The binder, an antibody Fv, covers a largely helical surface of a RidA family protein from Rhodobacterales. Two target phenylalanines lie there among lysines, an arginine and glutamates, offering both nonpolar packing and charge pairing.

Target: MVNSIYSKNLPTHENPIPHAAKVNNLIMSSAISGKDKNTGLYSPEKESQIKIAFKYFRELLASCNCSPQDVIKIDMFFQDKNDRTLVNKFWEETYPNINLRPARHSHQSALPKGCIFQITFTALKKD

Starting design: VH: QVQLQESGPGLVKPSETLSLTCAVSGYSITSNLDWGWIRQPPGKGLEWIGSIDANGNTEYNPSLKSRVTISVDTSKNQFSLKLSSVTAADTAVYYCAGETLLGVGFSNWGQGTLVTVSS VL: QSVLTQPPSVSAAPGQKVTISCSGSSSNMGGGFVSWYQQLPGTAPKKLIYDNSNRASGIPDRFSGSKSGTSATLGITGLQTGDEADYYCGTSDSSDGVVFGGGTKLEIK

Co-folded model of the target and the binder:
């Protein structure tokens, strides 16, 4: 049976969806974006949005009792796919060991106004 | 490549304000990093004092918050600590340190400076 | 007031393995990620491990970290005399910000 996960450390979704869902040890997230929780706005600086999205990615994993090492797939969504290289320094900090990186796929998508970047992940929790 | 160096008086009288500056080199303090102050009383463990982000937002240890101010001087590429109303309990080695891009701990530390609170 | 509890000391012989524990609460370790720091005598701390198990740049793979619930462990294998130091765990607390453990002195005998 699906268990919905809501994290109070992330901005709430405008739609009635959880931050993530879990069945047994399999976890899949909804969209994670770099919206400033305090202002509700997206930074005009692309790197600031990406940094915030990665911080929320970590916080949601913690709320799922997981860590970045439990993630097997990350999908990344860009307003402008040329921005995918801006992610690499945050990615390499999160996954410094090249042999332990999850699969990563970049997509170009129409995102909400001001939003340049979103993440979704699939994780398999280890007991 | 990033180097941090603490400076300030090594001796402060009780009830006065402890004031330290951290000079950052090899990296712009206005970059998207967080900067922190940590202290260590002689023979004891580490205690986080507070941090400041690139936008000037601060976060302080609640046990010290009423006495702490951390600020940034972008023109000098420095950030600073003020700790008011000091007592002998504030005698410690004071470190400045930088967090990584994602704030996953303190990776760049200054060498530390001993501040003694004594009459 | 958040507390991370570490044993005050551990000891082992060169070439052996040691583990150092760090225990916390739901408000710090339950909701956060653990870092580990080595402090050689007279020096500033050096980050060894972050995000529970990621080694910092330049840290050999004989250093390892893990976390389960509110407990974390630093493992060191192939102990060398240069590993004699104080070791601190650290994490973020939802109310108290950054919190460090009390430290563990590793003696190589």
């Amino acid at each position: 049976m699906v268990n919905s996960i809501y994290s109070k450390n992330l901005p709430t979704h405008e739609n009635p969806i959880p931050h993530a869902a879990k069945v047994n040890n399999l976890i899949m997230s909804s969209a994670i974006s770099g919206k400033d929780k305090n202002t509700g706005l997206y930074s005009p600086e692309k790197e600031s949005q990406i940094k915030i999205a990665f911080k929320y990615f970590r916080e949601l994993l913690a709320s799922c009792n997981c860590s970045p090492q439990d993630v097997i797939k990350i999908d990344m969504f860009f307003q402008d796919k040329n921005d995918r290289t801006l992610v690499n320094k945050f990615w390499e900090e999160t996954y410094p060991n090249i042999n332990l990186r999850p699969a990563r796929h970049s997509h170009q998508s129409a995102l909400p106004k001001g939003c340049i970047f979103q993440i979704t992940f699939t994780a398999l929790k280890k007991d | 490549q990033v180097q941090l160096q603490e400076s300030g008086p090594g001796l402060v009288k009780p009830s006065e304000t402890l004031s330290l500056t951290c000079a950052v080199s090899g990296y712009s303090i206005t970059s998207n990093l967080d900067w922190g102050w940590i202290r260590q009383p002689p023979g004891k463990g580490l205690e986080w004092i507070g941090s400041i982000d690139a936008n000037g937002n601060t976060e302080y240890n609640p046990s010290l918050k009423s006495r702490v101010t951390i600020s940034v001087d972008t023109s000098k590429n420095q950030f600073s600590l003020k700790l008011s109303s000091v007592t002998a309990a504030d005698t410690a080695v004071y470190y400045c340190a930088g967090e990584t891009l994602l704030g996953v701990g303190f990776s760049n530390w200054g060498q530390g400076t001993l501040v003694t609170v004594s009459s | 007031q958040s507390v991370l509890t570490q044993p005050p000391s551990v000891s082992a012989a060169p070439g052996q393995k040691v583990t150092i524990s760090c225990s916390g609460s739901s408000s710090n370790m339950g909701g956060g990620f653990v870092s580990w720091y080595q402090q050689l005598p007279g020096t500033a701390p050096k980050k060894l491990i972050y995000d529970n198990s990621n080694r910092a740049s330049g840290i050999p793979d004989r250093f390892s970290g893990s976390k389960s619930g509110t407990s974390a462990t630093l493992g060191i294998t192939g102990l060398q005399t240069g590993d004699e130091a104080d070791y601190y765990c650290g994490t973020s607390d939802s109310s108290d910000g950054v919190v460090f453990g009390g430290g563990t002195k590793l003696e190589i005998k």

All structures and effects on binding here are a model's predictions, presumably reasonable but not measured. Numbering runs sequentially along each chain, and residues without a heavy-chain or light-chain label belong to the target. Each step modifies the template, meaning the best design so far.

## Step 1: Leucine and aspartate

Heavy-chain Leu101Val shortens a CDR-H3 residue that rests against Lys89 and Phe90 and hydrogen-bonds through its backbone to Glu93. Light-chain Asp51Thr removes a salt bridge from CDR-L2 to Arg58. Together they produce far looser predicted binding than the template. The variant cannot be placed reliably; lost packing, lost charge pairing or both may be responsible.

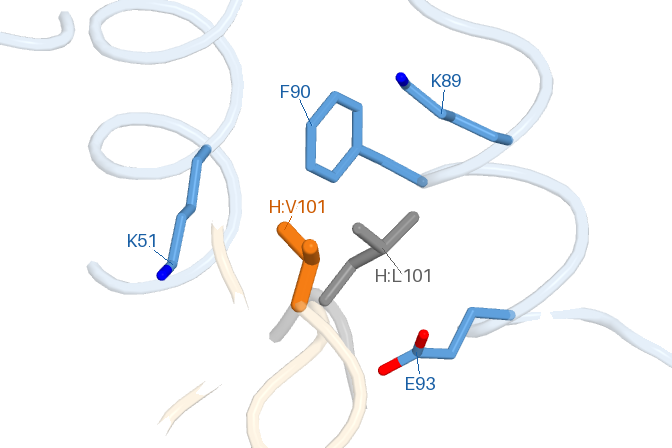
Heavy-chain Leu101Val overlaid on the template's pose, with the old side chain gray, the new orange, and target Lys51, Lys89, Phe90 and Glu93 blue. In every panel, a dashed line is a polar contact in that particular model; some don't hold up in repeat predictions, and the text doesn't count them.

## Step 2: A charge in CDR-L2

Light-chain Ser53Asp replaces a serine that grazes Gln69. Modelled binding goes down against the template. The aspartate finds no lasting partner, and light-chain Asn54 loses its packing against Pro96. An unpaired charge probably unsettles this edge of the interface.

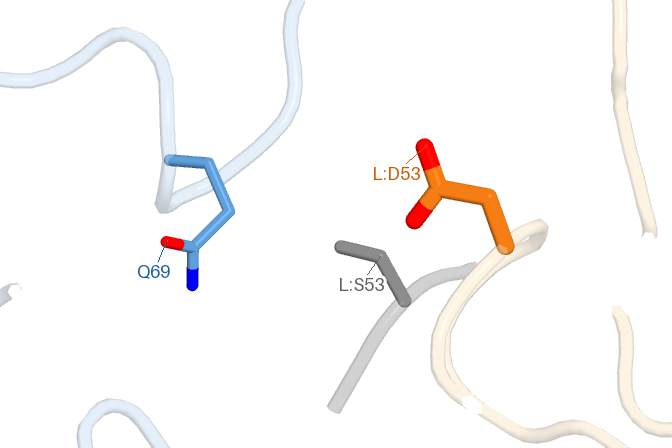
Light-chain Ser53Asp with Gln69.

## Step 3: Branching and charge in CDR-H3

Heavy-chain Leu101Ile reshapes the side chain lying against Lys89 and Phe90, while heavy-chain Gly103Lys replaces a glycine that brushes Glu93. The variant is predicted to be a weaker binder than the template. The isoleucine retains only Phe90, the lysine makes no stable contact, and heavy-chain Thr100 and Val104 lose packing on Glu93 and Arg58, respectively. Either replacement could be unseating the loop.

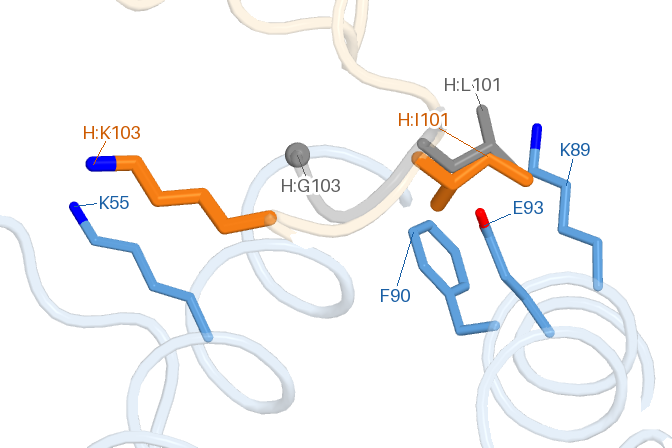
Heavy-chain Leu101Ile and Gly103Lys with Lys55, Lys89, Phe90 and Glu93.

## Step 4: One leucine in, one out

Heavy-chain Asp53Leu changes a CDR-H2 residue with no regular target partner. Heavy-chain Leu102Ala trims one that contacts Lys51, Phe54, Arg58, Phe90 and Glu93. For predicted binding, the pair is beneficial, and the variant becomes the template.

The new leucine only skims Lys55, and the alanine Lys55 and Arg58. Heavy-chain Leu101 trades Lys89 and its Glu93 bond for Lys51 and Phe54, while heavy-chain Asp34 loses its salt bridge to Lys55. These contacts do not readily explain the gain, and neither replacement can be credited alone.

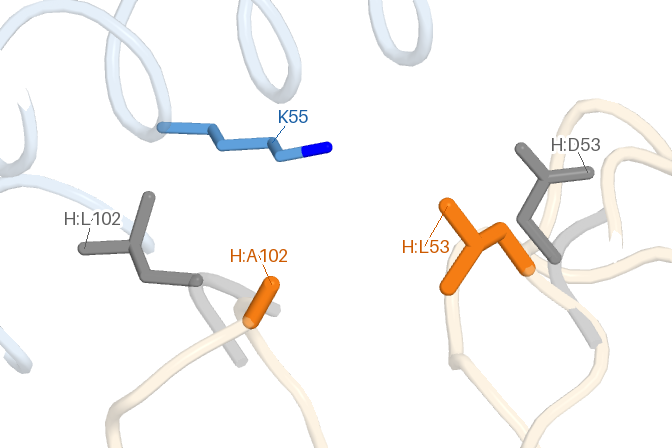
Heavy-chain Leu102Ala and Asp53Leu with Lys55, the old binder overlaid on the new pose.

## Step 5: Threonine and serine

Heavy-chain Thr100Asn alters a residue that touches and hydrogen-bonds to Glu93, and light-chain Ser94Pro one in slight contact with Asn9. Predicted affinity stands below that of the template. The asparagine still packs against Glu93 but without the bond, and the proline remains marginal. The missing bond is a plausible cause, though proline may also constrain CDR-L3.

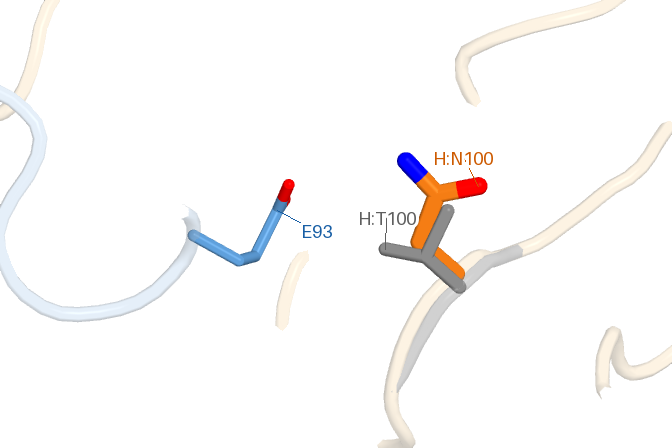
Heavy-chain Thr100Asn with Glu93.

## Step 6: Aromatic to aliphatic

Light-chain Phe33Ile replaces a CDR-L1 ring spread across Arg58, Ala62, Ser67 and Pro68. The model reports impaired binding. Isoleucine reaches only Arg58, although a hydrogen bond appears elsewhere, between heavy-chain Asn57 and Asp36. A broad, flat ring apparently covers this patch better than a branched chain.

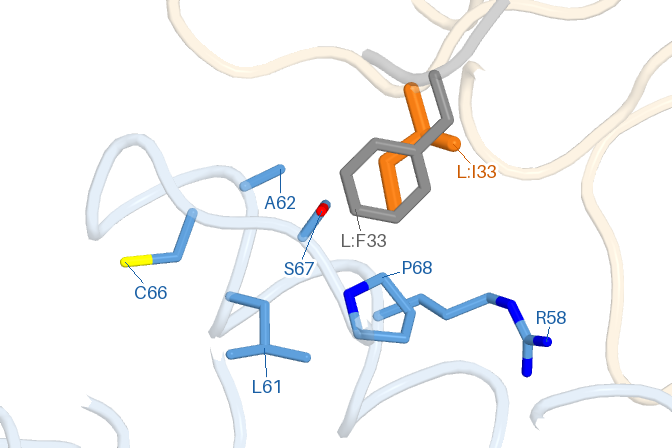
Light-chain Phe33Ile with Arg58, Ala62, Ser67 and Pro68.

## Step 7: Histidine and aspartate

Heavy-chain Asn32His changes a CDR-H1 residue hydrogen-bonded to Ser48 and Lys51. Heavy-chain Leu101Asp puts a charge where leucine now lies against Lys51, Phe54, Lys55 and Arg58. The pair produces much looser computed binding than the template. Histidine keeps only the packing on Ser48, the aspartate sits against Glu93, and heavy-chain Thr100 loses its bond to that glutamate. Repulsion between the carboxylates likely outweighs contacts gained elsewhere, though the histidine may contribute.

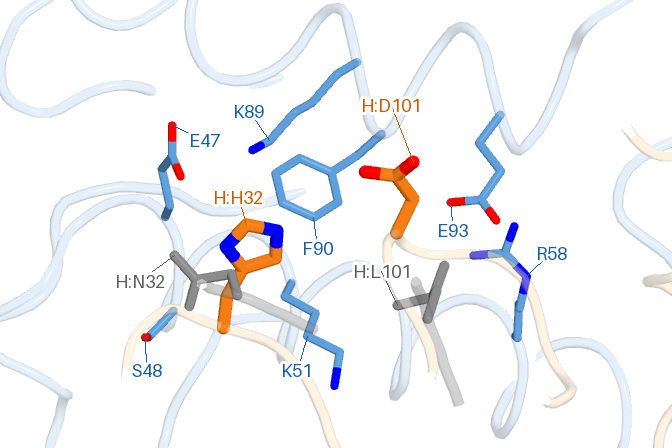
Heavy-chain Asn32His and Leu101Asp with Ser48, Lys51, Arg58, Phe90 and Glu93.

## Step 8: Alanine to aspartate

Heavy-chain Ala102Asp introduces an acid where alanine lightly touches Lys55 and Arg58. Predicted binding is sharply down against the template, and no dependable pose emerges. Despite the basic neighbours, the carboxylate may have to shed water near Phe54 and Phe90, or approach Glu93.

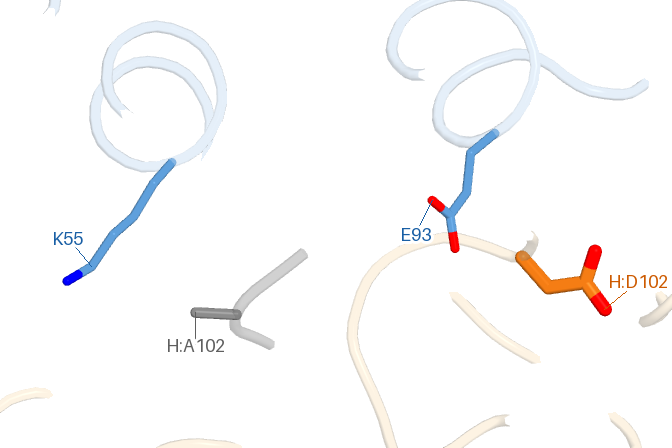
Heavy-chain Ala102Asp overlaid on the template's pose, with Lys55 and Glu93.

## Step 9: A methyl group

Heavy-chain Gly103Ala adds a methyl to a residue that now just reaches Arg58. The variant is predicted to be the stronger binder and becomes the template. The alanine packs against Glu93 and bonds to it through the backbone. Heavy-chain Leu101 returns from Lys51 and Phe54 to Lys89 and Glu93, and heavy-chain Asp34 regains Lys55, although heavy-chain Thr100 loses its Glu93 bond. Being less flexible than glycine, alanine may hold the loop in a shape that suits the glutamate.

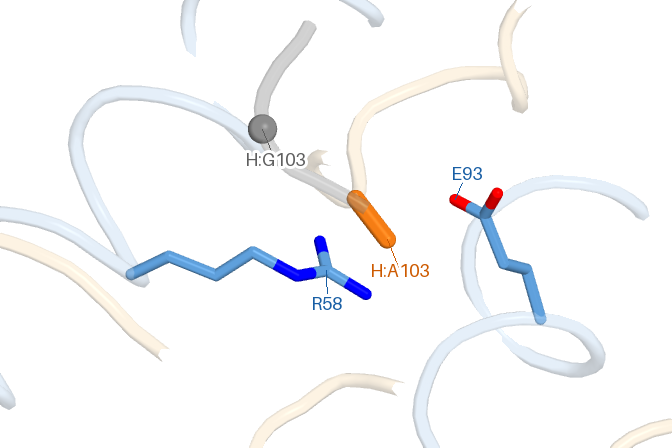
Heavy-chain Gly103Ala with Arg58 and Glu93, the old binder overlaid on the new pose.

## Step 10: Two aspartates

Heavy-chain Asp34Gly removes salt bridges to Lys51 and Lys55, and light-chain Asp51Thr the one to Arg58. For modelled binding, this is strongly detrimental. The variant's position is uncertain, but the basic face of the target presumably needs at least one of these acids.

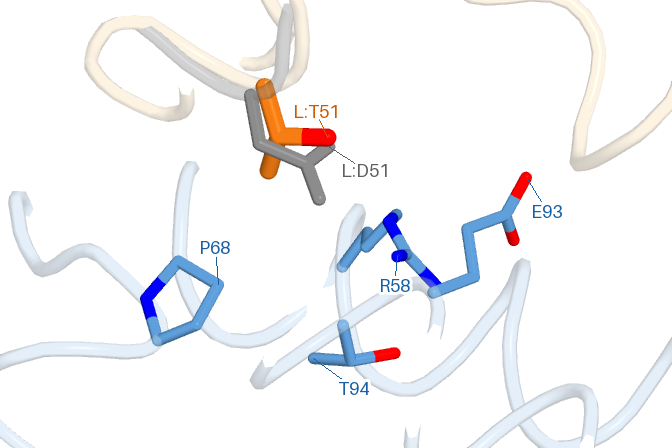
Light-chain Asp51Thr overlaid on the template's pose, with Arg58, Pro68, Glu93 and Thr94.

## Step 11: Adjacent alanines

Heavy-chain Ala102Leu and Ala103Lys enlarge residues that touch Phe54 and Glu93, respectively, and both bond to Glu93 through the backbone. Expected affinity stands far below the template's. Leucine keeps its bond and contacts Phe54, Arg58, Phe90 and Glu93, whereas lysine leaves Glu93 and merely brushes Lys55. Heavy-chain Asn32 also loses a bond to the Glu47 backbone. The contacts cast more suspicion on the lysine.

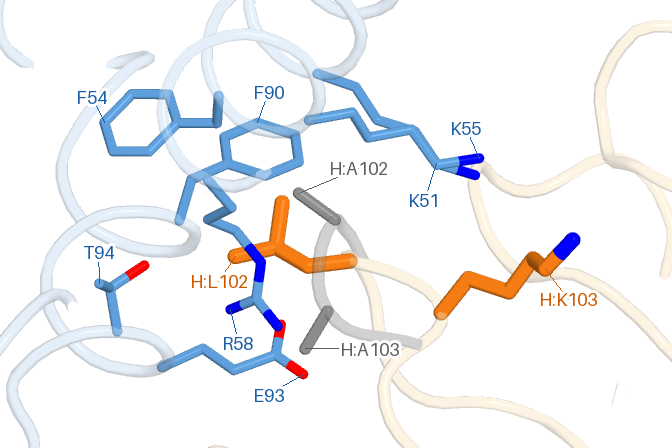
Heavy-chain Ala102Leu and Ala103Lys with Phe54, Lys55, Arg58, Phe90 and Glu93.

## Step 12: Tyrosine and methionine

Heavy-chain Leu101Tyr places a ring where leucine meets Lys89 and Phe90, and light-chain Asp51Met neutralizes the partner of Arg58. The model reports severely impaired binding. With no trustworthy pose, crowding by the ring cannot be distinguished from loss of the salt bridge.

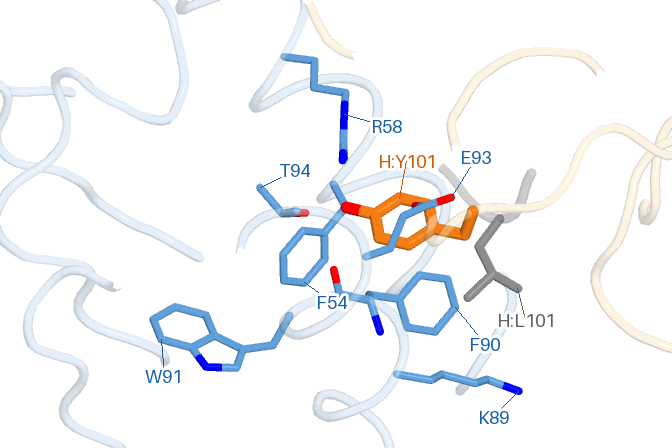
Heavy-chain Leu101Tyr overlaid on the template's pose, with Phe54, Arg58, Lys89, Phe90 and Glu93.

## Step 13: Alanine to lysine

Heavy-chain Ala103Lys, now alone, replaces the alanine nestled against Glu93. It produces far looser predicted binding than the template. The lysine only grazes Arg58, heavy-chain Asn32 loses its Glu47 bond and Lys51 packing, and heavy-chain Asp34 parts from Lys55. A long cation probably fits poorly beside these basic residues, which could suffice to explain step 11.

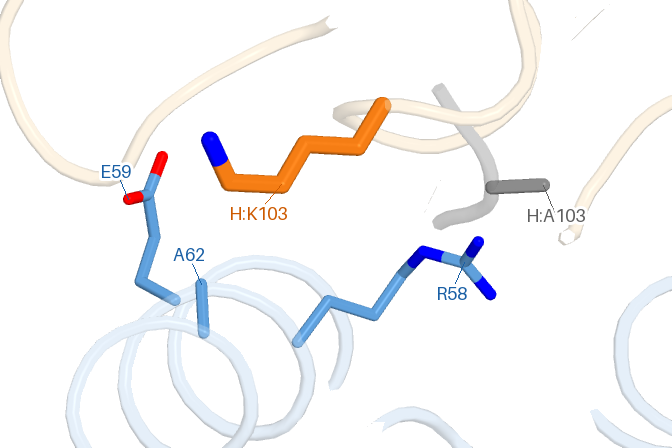
Heavy-chain Ala103Lys with Arg58, Glu59 and Ala62, the old binder overlaid on the new pose.

## Step 14: Two light-chain rings

Light-chain Phe33Asn exchanges the ring covering Arg58, Ala62, Ser67 and Pro68 for a small amide. Light-chain Tyr50Phe removes the hydroxyl from a framework residue bonded to the Glu93 backbone. Computed binding is steeply down against the template. No reliable arrangement is found, and either the lost surface or the lost bond could matter.

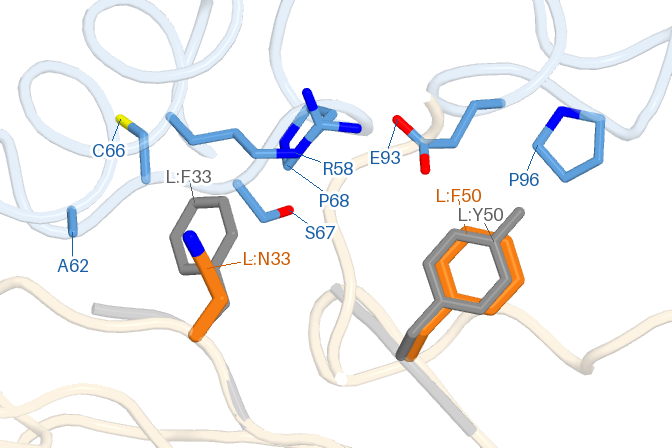
Light-chain Phe33Asn and Tyr50Phe overlaid on the template's pose, with Arg58, Ala62, Pro68 and Glu93.

## Step 15: Rings in CDR-H3

Heavy-chain Thr100His replaces a residue now in faint contact with Glu93, and heavy-chain Ala102Tyr one that touches Phe54 and bonds to Glu93. The variant is predicted to be much the weaker binder. Its contacts are unresolved, but one or both rings may be too bulky for the loop to seat.

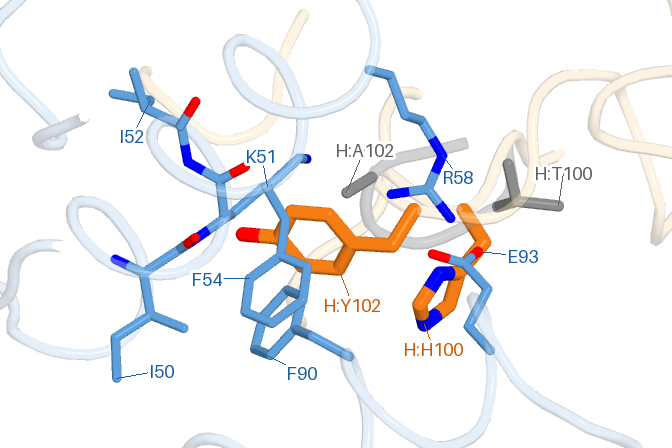
Heavy-chain Ala102Tyr and Thr100His overlaid on the template's pose, with Lys51, Phe54, Arg58, Phe90 and Glu93.

## Step 16: CDR-H1 and CDR-L1

Heavy-chain Asn32Ile replaces a residue that packs against and bonds to Glu47 and Lys51. Light-chain Phe33Tyr adds a hydroxyl to the ring over Arg58, Ala62, Ser67 and Pro68. For predicted binding, the pair is beneficial, and both are kept.

Isoleucine rests on Ser48, while tyrosine retains all the ring's contacts except Ser67 and bonds to the Arg58 backbone. Heavy-chain Glu99 and Leu101 gain backbone bonds to Lys51, though the former nears the like-charged Glu93 and the latter loses its bond to it. Light-chain Asn54 also loses a bond to Thr94. The new bonds may outweigh these costs, but the two replacements' shares are unknown.

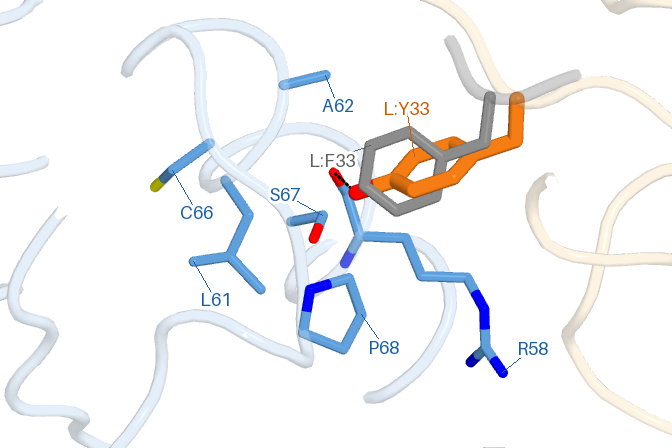
Light-chain Phe33Tyr with Arg58, Ala62, Ser67 and Pro68.

## What the predictions favor

The design from step 16 is the best overall, with a confidently modelled interface and far better predicted binding than the start. It carries heavy-chain Asn32Ile, Asp53Leu, Leu102Ala and Gly103Ala, and light-chain Phe33Tyr.

Final design: VH: QVQLQESGPGLVKPSETLSLTCAVSGYSITSILDWGWIRQPPGKGLEWIGSILANGNTEYNPSLKSRVTISVDTSKNQFSLKLSSVTAADTAVYYCAGETLAAVGFSNWGQGTLVTVSS VL: QSVLTQPPSVSAAPGQKVTISCSGSSSNMGGGYVSWYQQLPGTAPKKLIYDNSNRASGIPDRFSGSKSGTSATLGITGLQTGDEADYYCGTSDSSDGVVFGGGTKLEIK

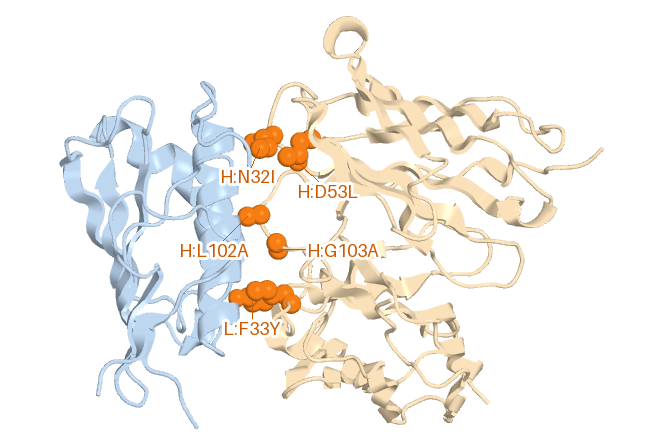
The final complex, with the target pale blue, the binder pale orange and side chains that differ from the start as orange spheres.

The predictions favor a compact, uncharged CDR-H3 tip: heavy-chain Leu101 against Lys89 and Phe90, heavy-chain Ala102 against Phe54, and backbone bonds from heavy-chain Ala102 and Ala103 to Glu93. Alanine at heavy-chain 103 is the only gain shown in isolation. Around this centre they favor an aromatic ring at light-chain 33, over Arg58, Ala62 and Pro68. Paired replacements also support keeping light-chain Tyr50 at Glu93, and the acids heavy-chain Asp34 and light-chain Asp51 opposite Lys55 and Arg58.

Added charge fares poorly, even near an apparent partner. The predictions argue against aspartate at heavy-chain 102 or light-chain 53, lysine at heavy-chain 103, and loss of the ring at light-chain 33. Less directly, they discourage replacing heavy-chain Leu101 or crowding the CDR-H3 tip with aromatic side chains.